# Fitting a minibinder to a helix-turn-helix protein

This site asks a binder to deal with oily and charged surfaces side by side. Aromatic rings and leucines lie among lysine, arginine, aspartate and exposed backbone groups, all of which give up favorable contacts with water when covered. The target is a DNA-binding helix-turn-helix protein from Bacillota, and the binder is a helical miniprotein of 87 residues. Nothing here is measured: all structures and outcomes are predictions.

Target sequence: MPSNQFQVALEMSKLIFKVRLRQLMDRDGILQRELADVVHVSPVLISKYVSGKTFPRYNKLLMIATYFQIPLDVLVGQDELSQLYLRAPTNNSNELKFIKSNLLTKFVEKYNIDPILAINHCKNEFY

Starting binder: MSKEELIALLKERLADLYKARDAYNAADAGQGDEASLDPEEQNLDFAYVHAANLLLRVARRLQRKAPDDPESKGLVQLARDEINKPN

Structure prediction before any mutation:
Amino acid sequence: MPSNQFQVALEMSKLIFKVRLRQLMDRDGILQRELADVVHVSPVLISKYVSGKTFPRYNKLLMIATYFQIPLDVLVGQDELSQLYLRAPTNNSNELKFIKSNLLTKFVEKYNIDPILAINHCKNEFY
Amino acid sequence: MSKEELIALLKERLADLYKARDAYNAADAGQGDEASLDPEEQNLDFAYVHAANLLLRVARRLQRKAPDDPESKGLVQLARDEINKPN
Repeated sequence: MPSNQFQVALEMSKLIFKVRLRQLMDRDGILQRELADVVHVSPVLISKYVSGKTFPRYNKLLMIATYFQIPLDVLVGQDELSQLYLRAPTNNSNELKFIKSNLLTKFVEKYNIDPILAINHCKNEFY
Repeated sequence: MSKEELIALLKERLADLYKARDAYNAADAGQGDEASLDPEEQNLDFAYVHAANLLLRVARRLQRKAPDDPESKGLVQLARDEINKPN
């Protein structure tokens, strides 16, 4: 049986994924029906992904990540920036603030979505 | 971490990926594309995703640490190939 920490990580990934999926669809102007064709699933299943009712199977996550040209960890909130923001800060030093600011800038430059929206949604729902 | 420690860690994360893949494939026999409503089967999906992301993180660290080392480059490419392998 998975631990409580594993279940927490799963629930956080579900919350981040649905927001990031919506952001990526908006970024690229793709409709749910069109994405369904790309990943070879029904439009009903895409609707469930977007609403957070279900989490994609591994191969479907890979297809989504490949289509939007982002890494798998970014898609599900396991990237370095997301993990830094999701931890309770033990020390909010100027060094930590600089690291977060630098990672945020690089994230936006690289993926052209706002990474904080999904992180804040996750924090608000979970904490 | 040293290059040698990152190589060892990468090999451990790769073994973790294979174990998660085997459990996923053993439970997934005959399933379609839709996610299972059974929480234990959903946990296998997430465990596979989690193992892939942990491996990706180590591969990136090794690439940054030893970008020109042939053994490291080969292991980083192997990790990327295994993460992107369809089931």

Each trial makes one change to the current lead, the best design up to that point. Residues belong to the binder unless marked as the target's.

## Trial 1: R57Q

Should R57Q be avoided? No, it greatly boosts predicted binding, and the variant becomes the current lead.

On binder helix 2, arginine and glutamine both hydrogen-bond to the backbone of target Q78, so that contact does not explain the gain. Farther away, E34 gains hydrogen bonds to target S42, and L37 settles against the target's own R57. The shorter, neutral side chain may let the whole binder seat better.

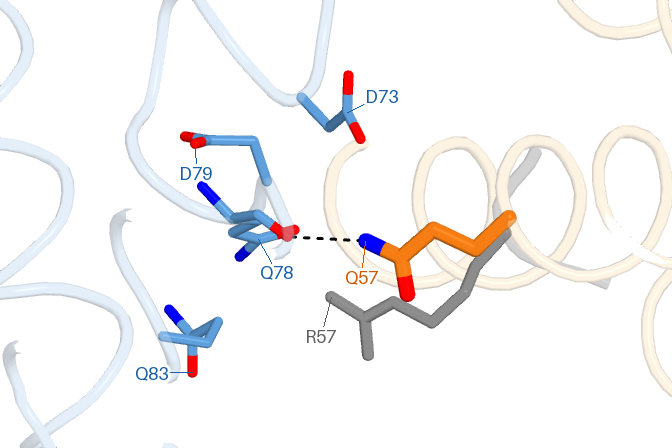
R57Q near target D73, Q78 and D79, with the old side chain in gray, the new one in orange and target residues in blue. Here and below, any dashes link polar atoms that lie close in one sampled model; the text follows the consensus of the predictions, so the two can differ.

## Trial 2: D33H

Would you expect D33H to loosen this binder's hold on the target? Yes, the modelled hold loosens, so D33 stays.

Histidine rests against target K60, as this loop's aspartate does, but offers the lysine no negative charge. The loop also loses the bonds from E34 to target S42 and the contact of L37 with target R57, which suggests that D33 helps position its neighbors.

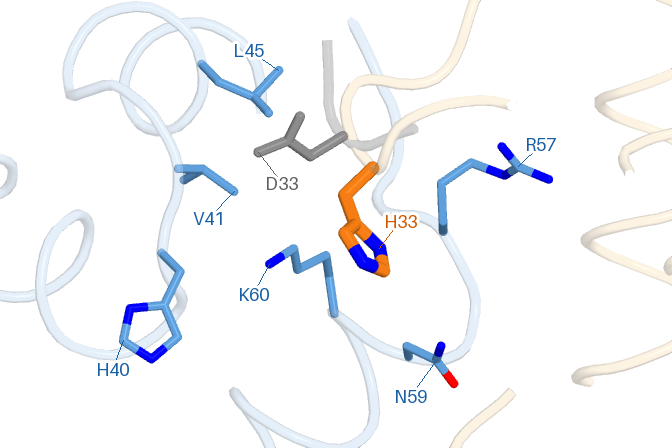
D33H with target V41, R57 and K60 among the surrounding residues.

## Trial 3: D33W

Assuming the D33W variant were built, would it beat the current lead at binding? Probably not; it is predicted to fall far short.

Tryptophan leaves target K60 and only grazes target R57, while E34 and L37 lose the same contacts as with histidine. Both results point to a loop position that prefers a small acid to a ring.

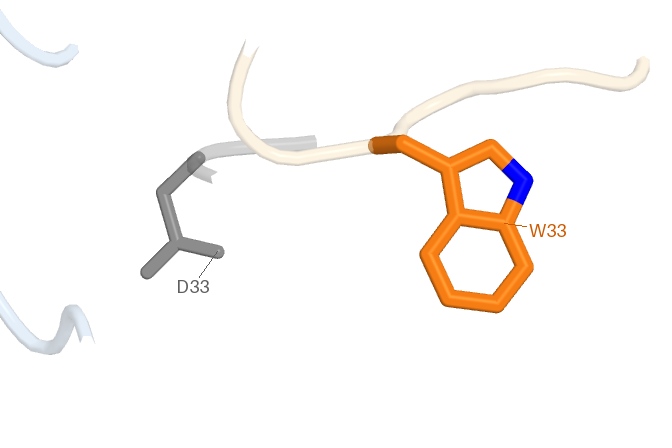
D33W, with the old binder laid onto the new pose.

## Trial 4: R60P

Would R60P be a step backward for this binder? Yes, computed binding worsens sharply.

R60 reaches from helix 2 to form a salt bridge with target D73. Proline removes the charge and lacks the backbone NH that a helix relies on. Either could matter, but the variant cannot be placed reliably on the target, so its contacts are unknown.

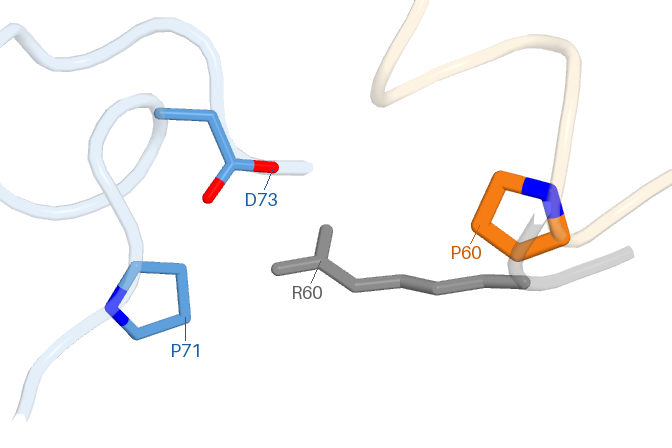
R60P shown with target P71 and D73.

## Trial 5: A52L

Say we engineer A52L into the binder. Gain, loss, or no real change in binding? A large predicted loss.

Both side chains meet target Y58 from helix 2, but leucine needs more room. The backbone hydrogen bonds from I83 to target Y58 and from G32 to target R57 disappear, although other contacts form nearby. The extra bulk probably disturbs a close fit around the tyrosine.

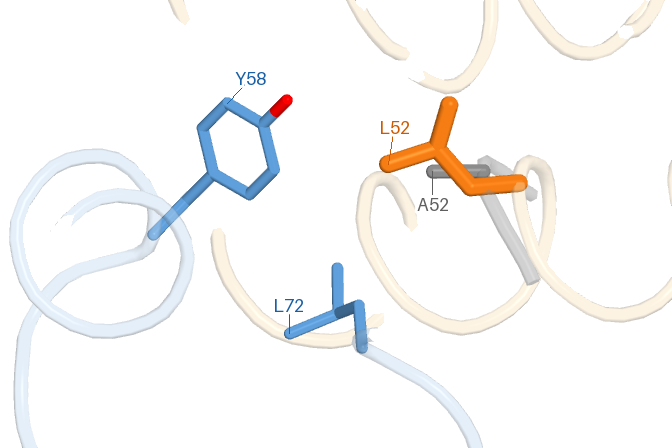
A52L beside target Y58 and L72.

## Trial 6: Q42E

Should Q42E be avoided? Not necessarily; it is predicted to be about neutral, and the current lead keeps Q42.

This helix 2 glutamine touches target L10 and hydrogen-bonds to target K14. Glutamate keeps the leucine contact and forms a salt bridge with the lysine, but also brings its charge close to target E11. Attraction and repulsion may roughly cancel.

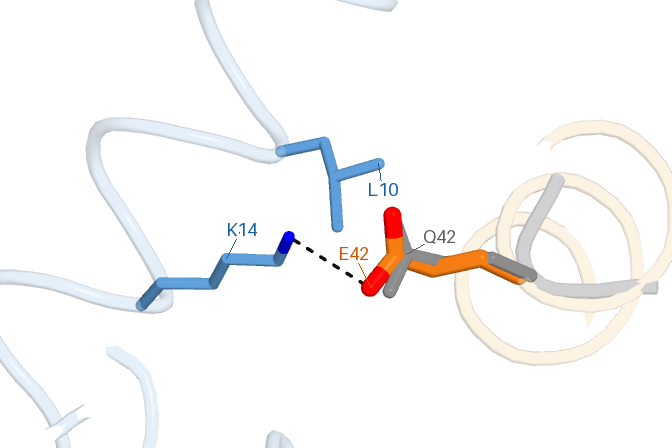
Q42E with target L10 and K14.

## Trial 7: V49F

Would you expect V49F to loosen the binder's hold? Yes, it loosens a great deal in the prediction.

V49, in helix 2, nestles against target Y58 and L61. Phenylalanine reaches target L72 and V76 as well, but Q42 loses target L10 and K14, and N43 loses target F6. The ring seems to win its extra contacts by displacing an earlier stretch of the helix.

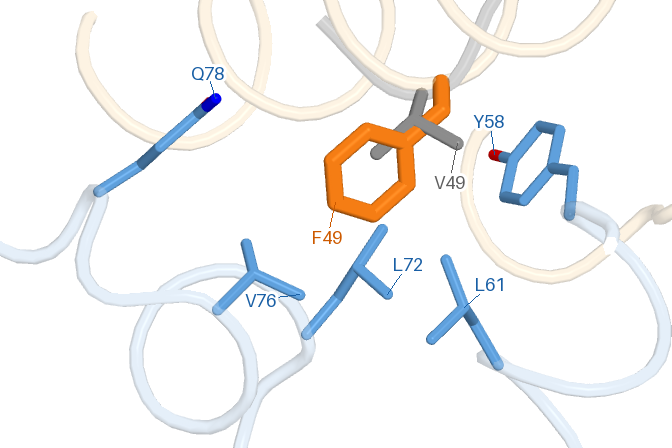
V49F among target Y58, L61, L72 and V76.

## Trial 8: N43D

If the N43D variant were built, would it bind better than the current lead? Probably not; it is expected to fall short.

On helix 2, aspartate preserves the asparagine's contact with target F6 and its hydrogen bond to target Q7. It no longer touches target P2, however, and L56 parts from target D73. A charge may be harder to accommodate beside the phenylalanine ring than a neutral amide.

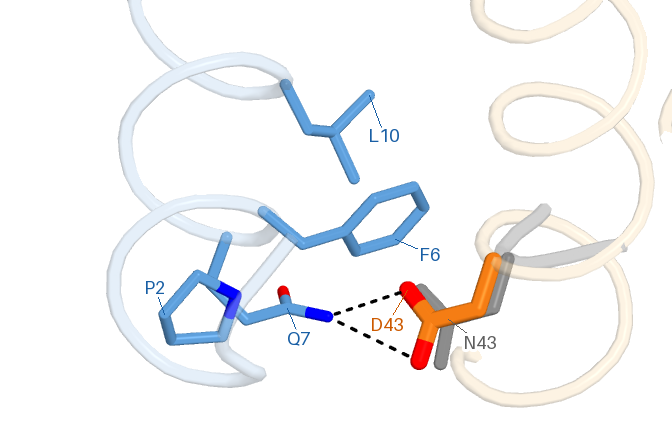
N43D near target P2, F6 and Q7.

## Trial 9: H50F

Would H50F be a step backward? Yes, predicted binding becomes much worse.

H50 hydrogen-bonds from helix 2 to target Q78. Phenylalanine has no donor or acceptor in its ring and merely brushes that glutamine, and G32 also loses its backbone bond to target R57. The position probably needs a polar group.

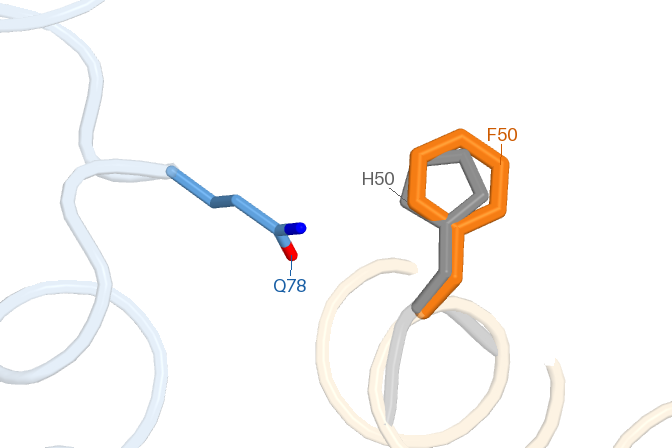
H50F shown with target Q78.

## Trial 10: E34L

Suppose we put E34L into the binder. Gain, loss, or no real change? A loss in computed binding.

This loop glutamate hydrogen-bonds to the side chain and backbone of target S42 and lies against target L45. Leucine cannot make those bonds and sits against target F55 and R57 instead. A35 picks up target T54 while D33 leaves target K60, so the loop appears to shift to a less favorable place.

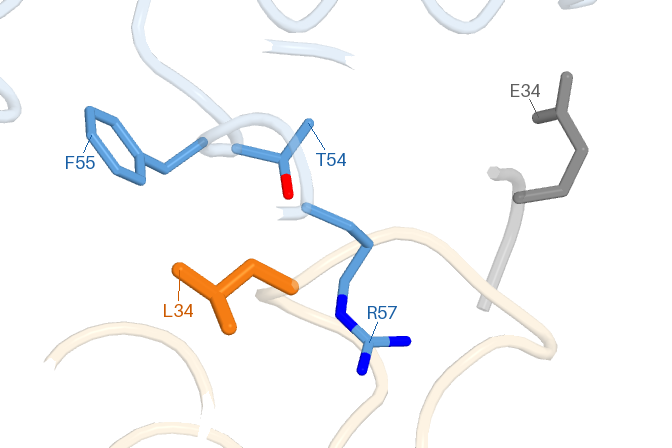
E34L with target T54, F55 and R57, the old binder laid onto the new pose.

## Trial 11: S36P

Should S36P be avoided? No, it boosts predicted binding and joins R57Q in the current lead.

Serine at this loop position has no consistent contact with the target. Proline only skims target R57, but the backbone of neighboring A35 gains a hydrogen bond to that arginine. Proline restricts backbone rotation, so it may hold the loop in a shape suited to binding.

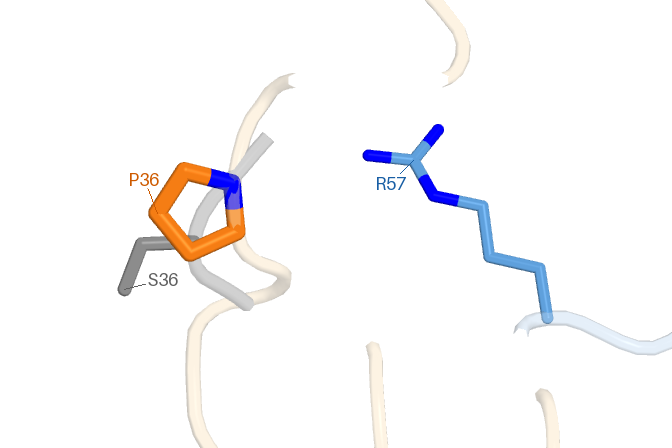
S36P shown with target R57.

## Trial 12: H50N

Would you expect H50N to loosen the hold? No, the modelled hold is about the same, and H50 stays.

In the current lead, this helix 2 histidine leans on target M1. Asparagine hydrogen-bonds to target Q78 instead, and N43 gains contact with target P2. Set beside H50F, this suggests that polarity matters more here than a ring does.

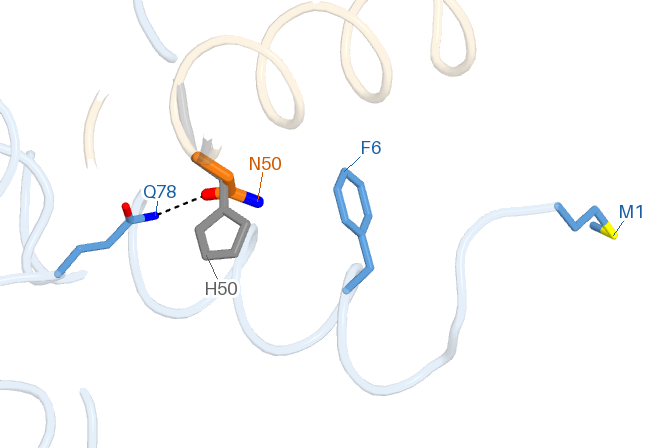
H50N with target M1, F6 and Q78.

## Trial 13: Y48V

Assuming the Y48V variant were built, would it beat the current lead? Probably not; predicted binding is about even, so Y48 remains.

Valine still touches target Y58 from helix 2. Q57 loses a hydrogen bond to target D73, while R21 gains one to target Y58 and the D33 backbone gains one to target R57. The binder's tyrosine ring appears dispensable.

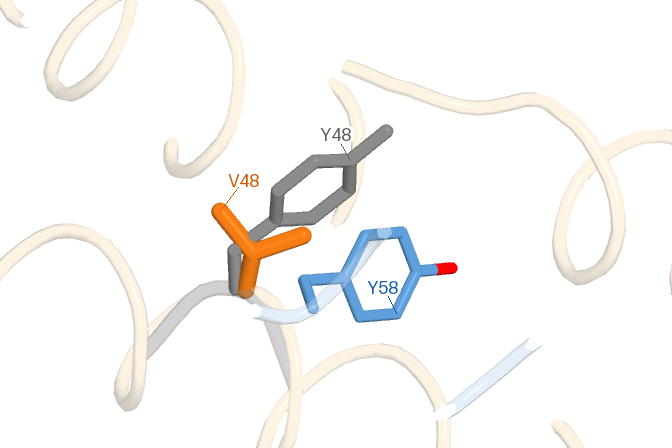
Y48V beside target Y58.

## Trial 14: N87E

Would N87E be a step backward for this binder? Yes, modelled binding worsens.

N87, the binder's last residue, hydrogen-bonds through its backbone to target N59, which glutamate hardly reaches. G32 and A35 also lose their backbone bonds to target R57, although D45 gains a salt bridge there. The new ion pair apparently fails to make up for the lost hydrogen bonds.

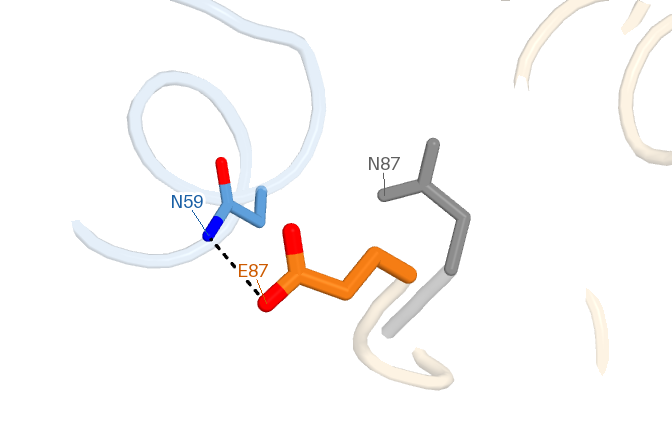
N87E shown with target N59.

## Trial 15: L37K

Say we engineer L37K into the binder. Gain, loss, or no real change in binding? The prediction is a loss.

The loop leucine lies along target R57, whereas lysine makes only glancing contact, plausibly because both are positive. E41 and D45 form salt bridges with the arginine, but G32 loses its bond to it and E34 lets go of target S42. Once more, added salt bridges do not guarantee a better design.

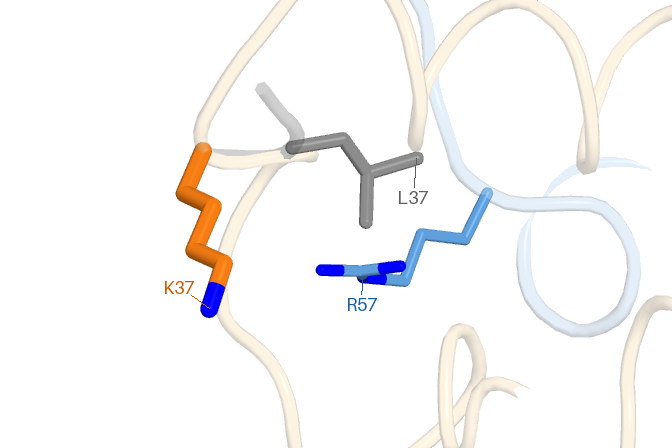
L37K near target R57.

## Trial 16: F46E

Should F46E be avoided? Yes, predicted binding drops steeply.

From helix 2, F46 fits against a largely nonpolar patch formed by target F6, A9, L10 and S13. Glutamate keeps only the leucine contact and adds a salt bridge to target K14, while N43 loses target F6 and Q7. An ion pair seems a poor substitute for covering this patch.

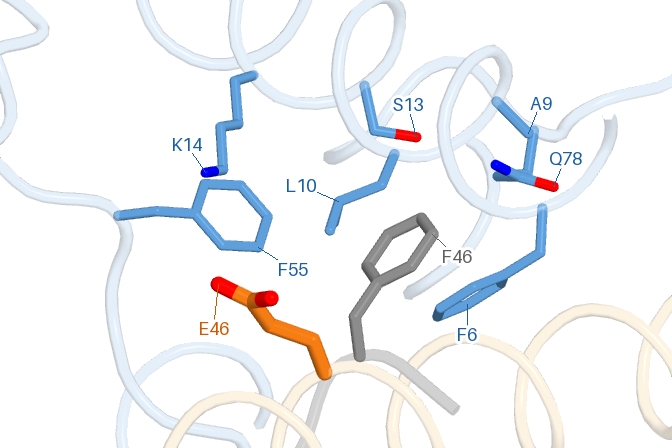
F46E with target F6, A9, L10, S13 and K14.

## Trial 17: F46D

Would you expect F46D to loosen the binder's hold? Yes, the computed hold is far looser.

Aspartate also retains only target L10, this time without a salt bridge to target K14, and N43 loses the same partners. Both acids fare badly, so the likely cause is the exchange of a large hydrophobic ring for a charged group.

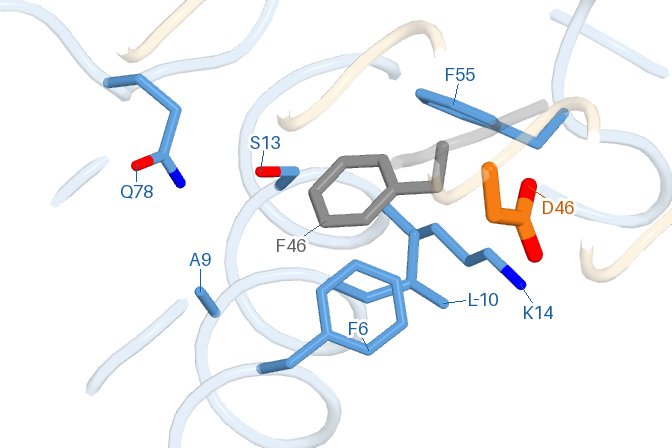
F46D with target F6, A9, L10, S13 and F55.

## Trial 18: D45N

Were the D45N variant built, would it beat the current lead at binding? Most likely, yes, according to the prediction, and the change is carried forward.

This helix 2 aspartate lies against target R57 and hydrogen-bonds to the backbone of target Y58. Asparagine keeps both contacts and adds a bond to the backbone of target P56, while the D33 backbone gains one to target R57. An amide can donate as well as accept hydrogen bonds, which probably suits this exposed backbone better.

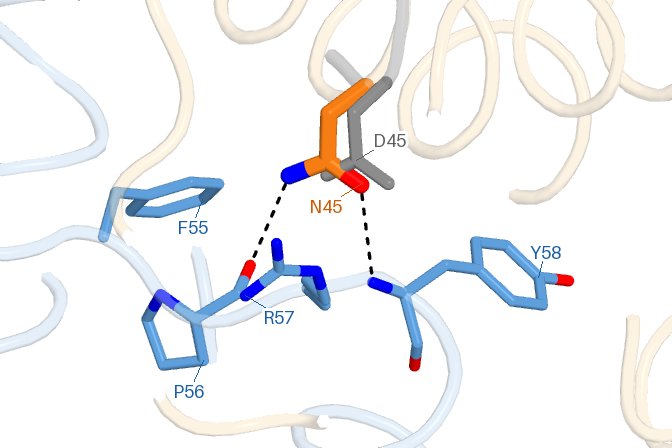
D45N alongside target F55, P56, R57 and Y58.

## Trial 19: Y48H

Would Y48H be a step backward? No, in predicted binding it is more like standing still, and Y48 is kept.

Histidine maintains the helix 2 contact with target Y58, as valine does. The salt bridge from D28 to target R57 and the bond from H50 to target Q78 drop out at no evident cost. Position 48 again looks tolerant.

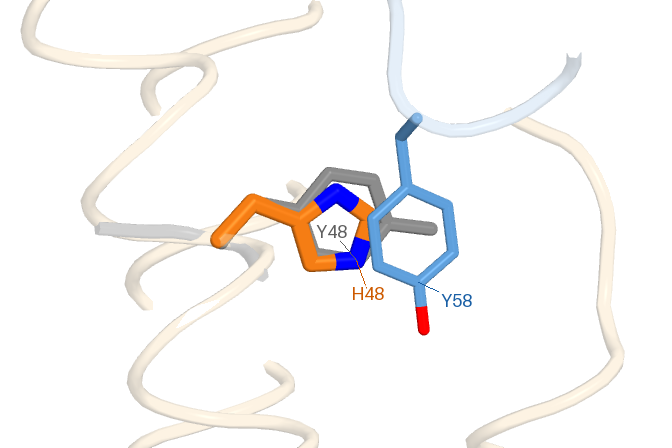
Y48H beside target Y58.

## R57Q, S36P and D45N together

The best design overall carries these three changes. It is predicted to bind far better than the starting binder, and its interface is modelled with confidence.

Final binder: MSKEELIALLKERLADLYKARDAYNAADAGQGDEAPLDPEEQNLNFAYVHAANLLLQVARRLQRKAPDDPESKGLVQLARDEINKPN

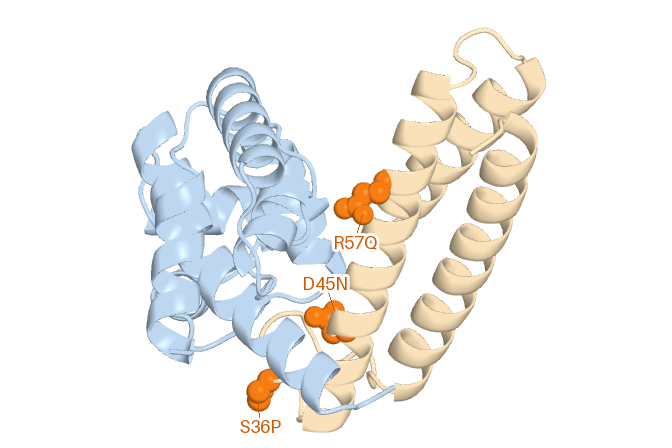
The whole final complex, with the target in pale blue, the binder in pale orange and the side chains that differ from the start as orange spheres.

## What this target wants from a binder

The predictions favor a closely fitted hydrophobic face on helix 2. A large nonpolar ring at F46 covers the patch around target F6 and L10, while the smaller V49 and A52 leave room for target Y58. Position 48 is freer, accepting tyrosine, valine or histidine.

Around that face, they favor neutral hydrogen-bonding side chains: N43 for target Q7, N45 for the backbone of target P56 and Y58, and histidine or asparagine at 50 and glutamine at 57 near target Q78. N53 also bonds to target D73 and Q78, though no trial tests it.

Among the charged residues, the predictions keep D33 beside target K60, E34 at target S42 and R60 opposite target D73. The loop does best with proline at 36 and leucine at 37 next to target R57, and the chain end with asparagine at 87.

They disfavor extra bulk at 49 or 52, acids at 43, 46 or 87, rings at 33, nonpolar replacements at 34 or 50, lysine at 37 and proline at helical position 60. A new contact or salt bridge is best judged together with whatever the rest of the interface gives up to make it.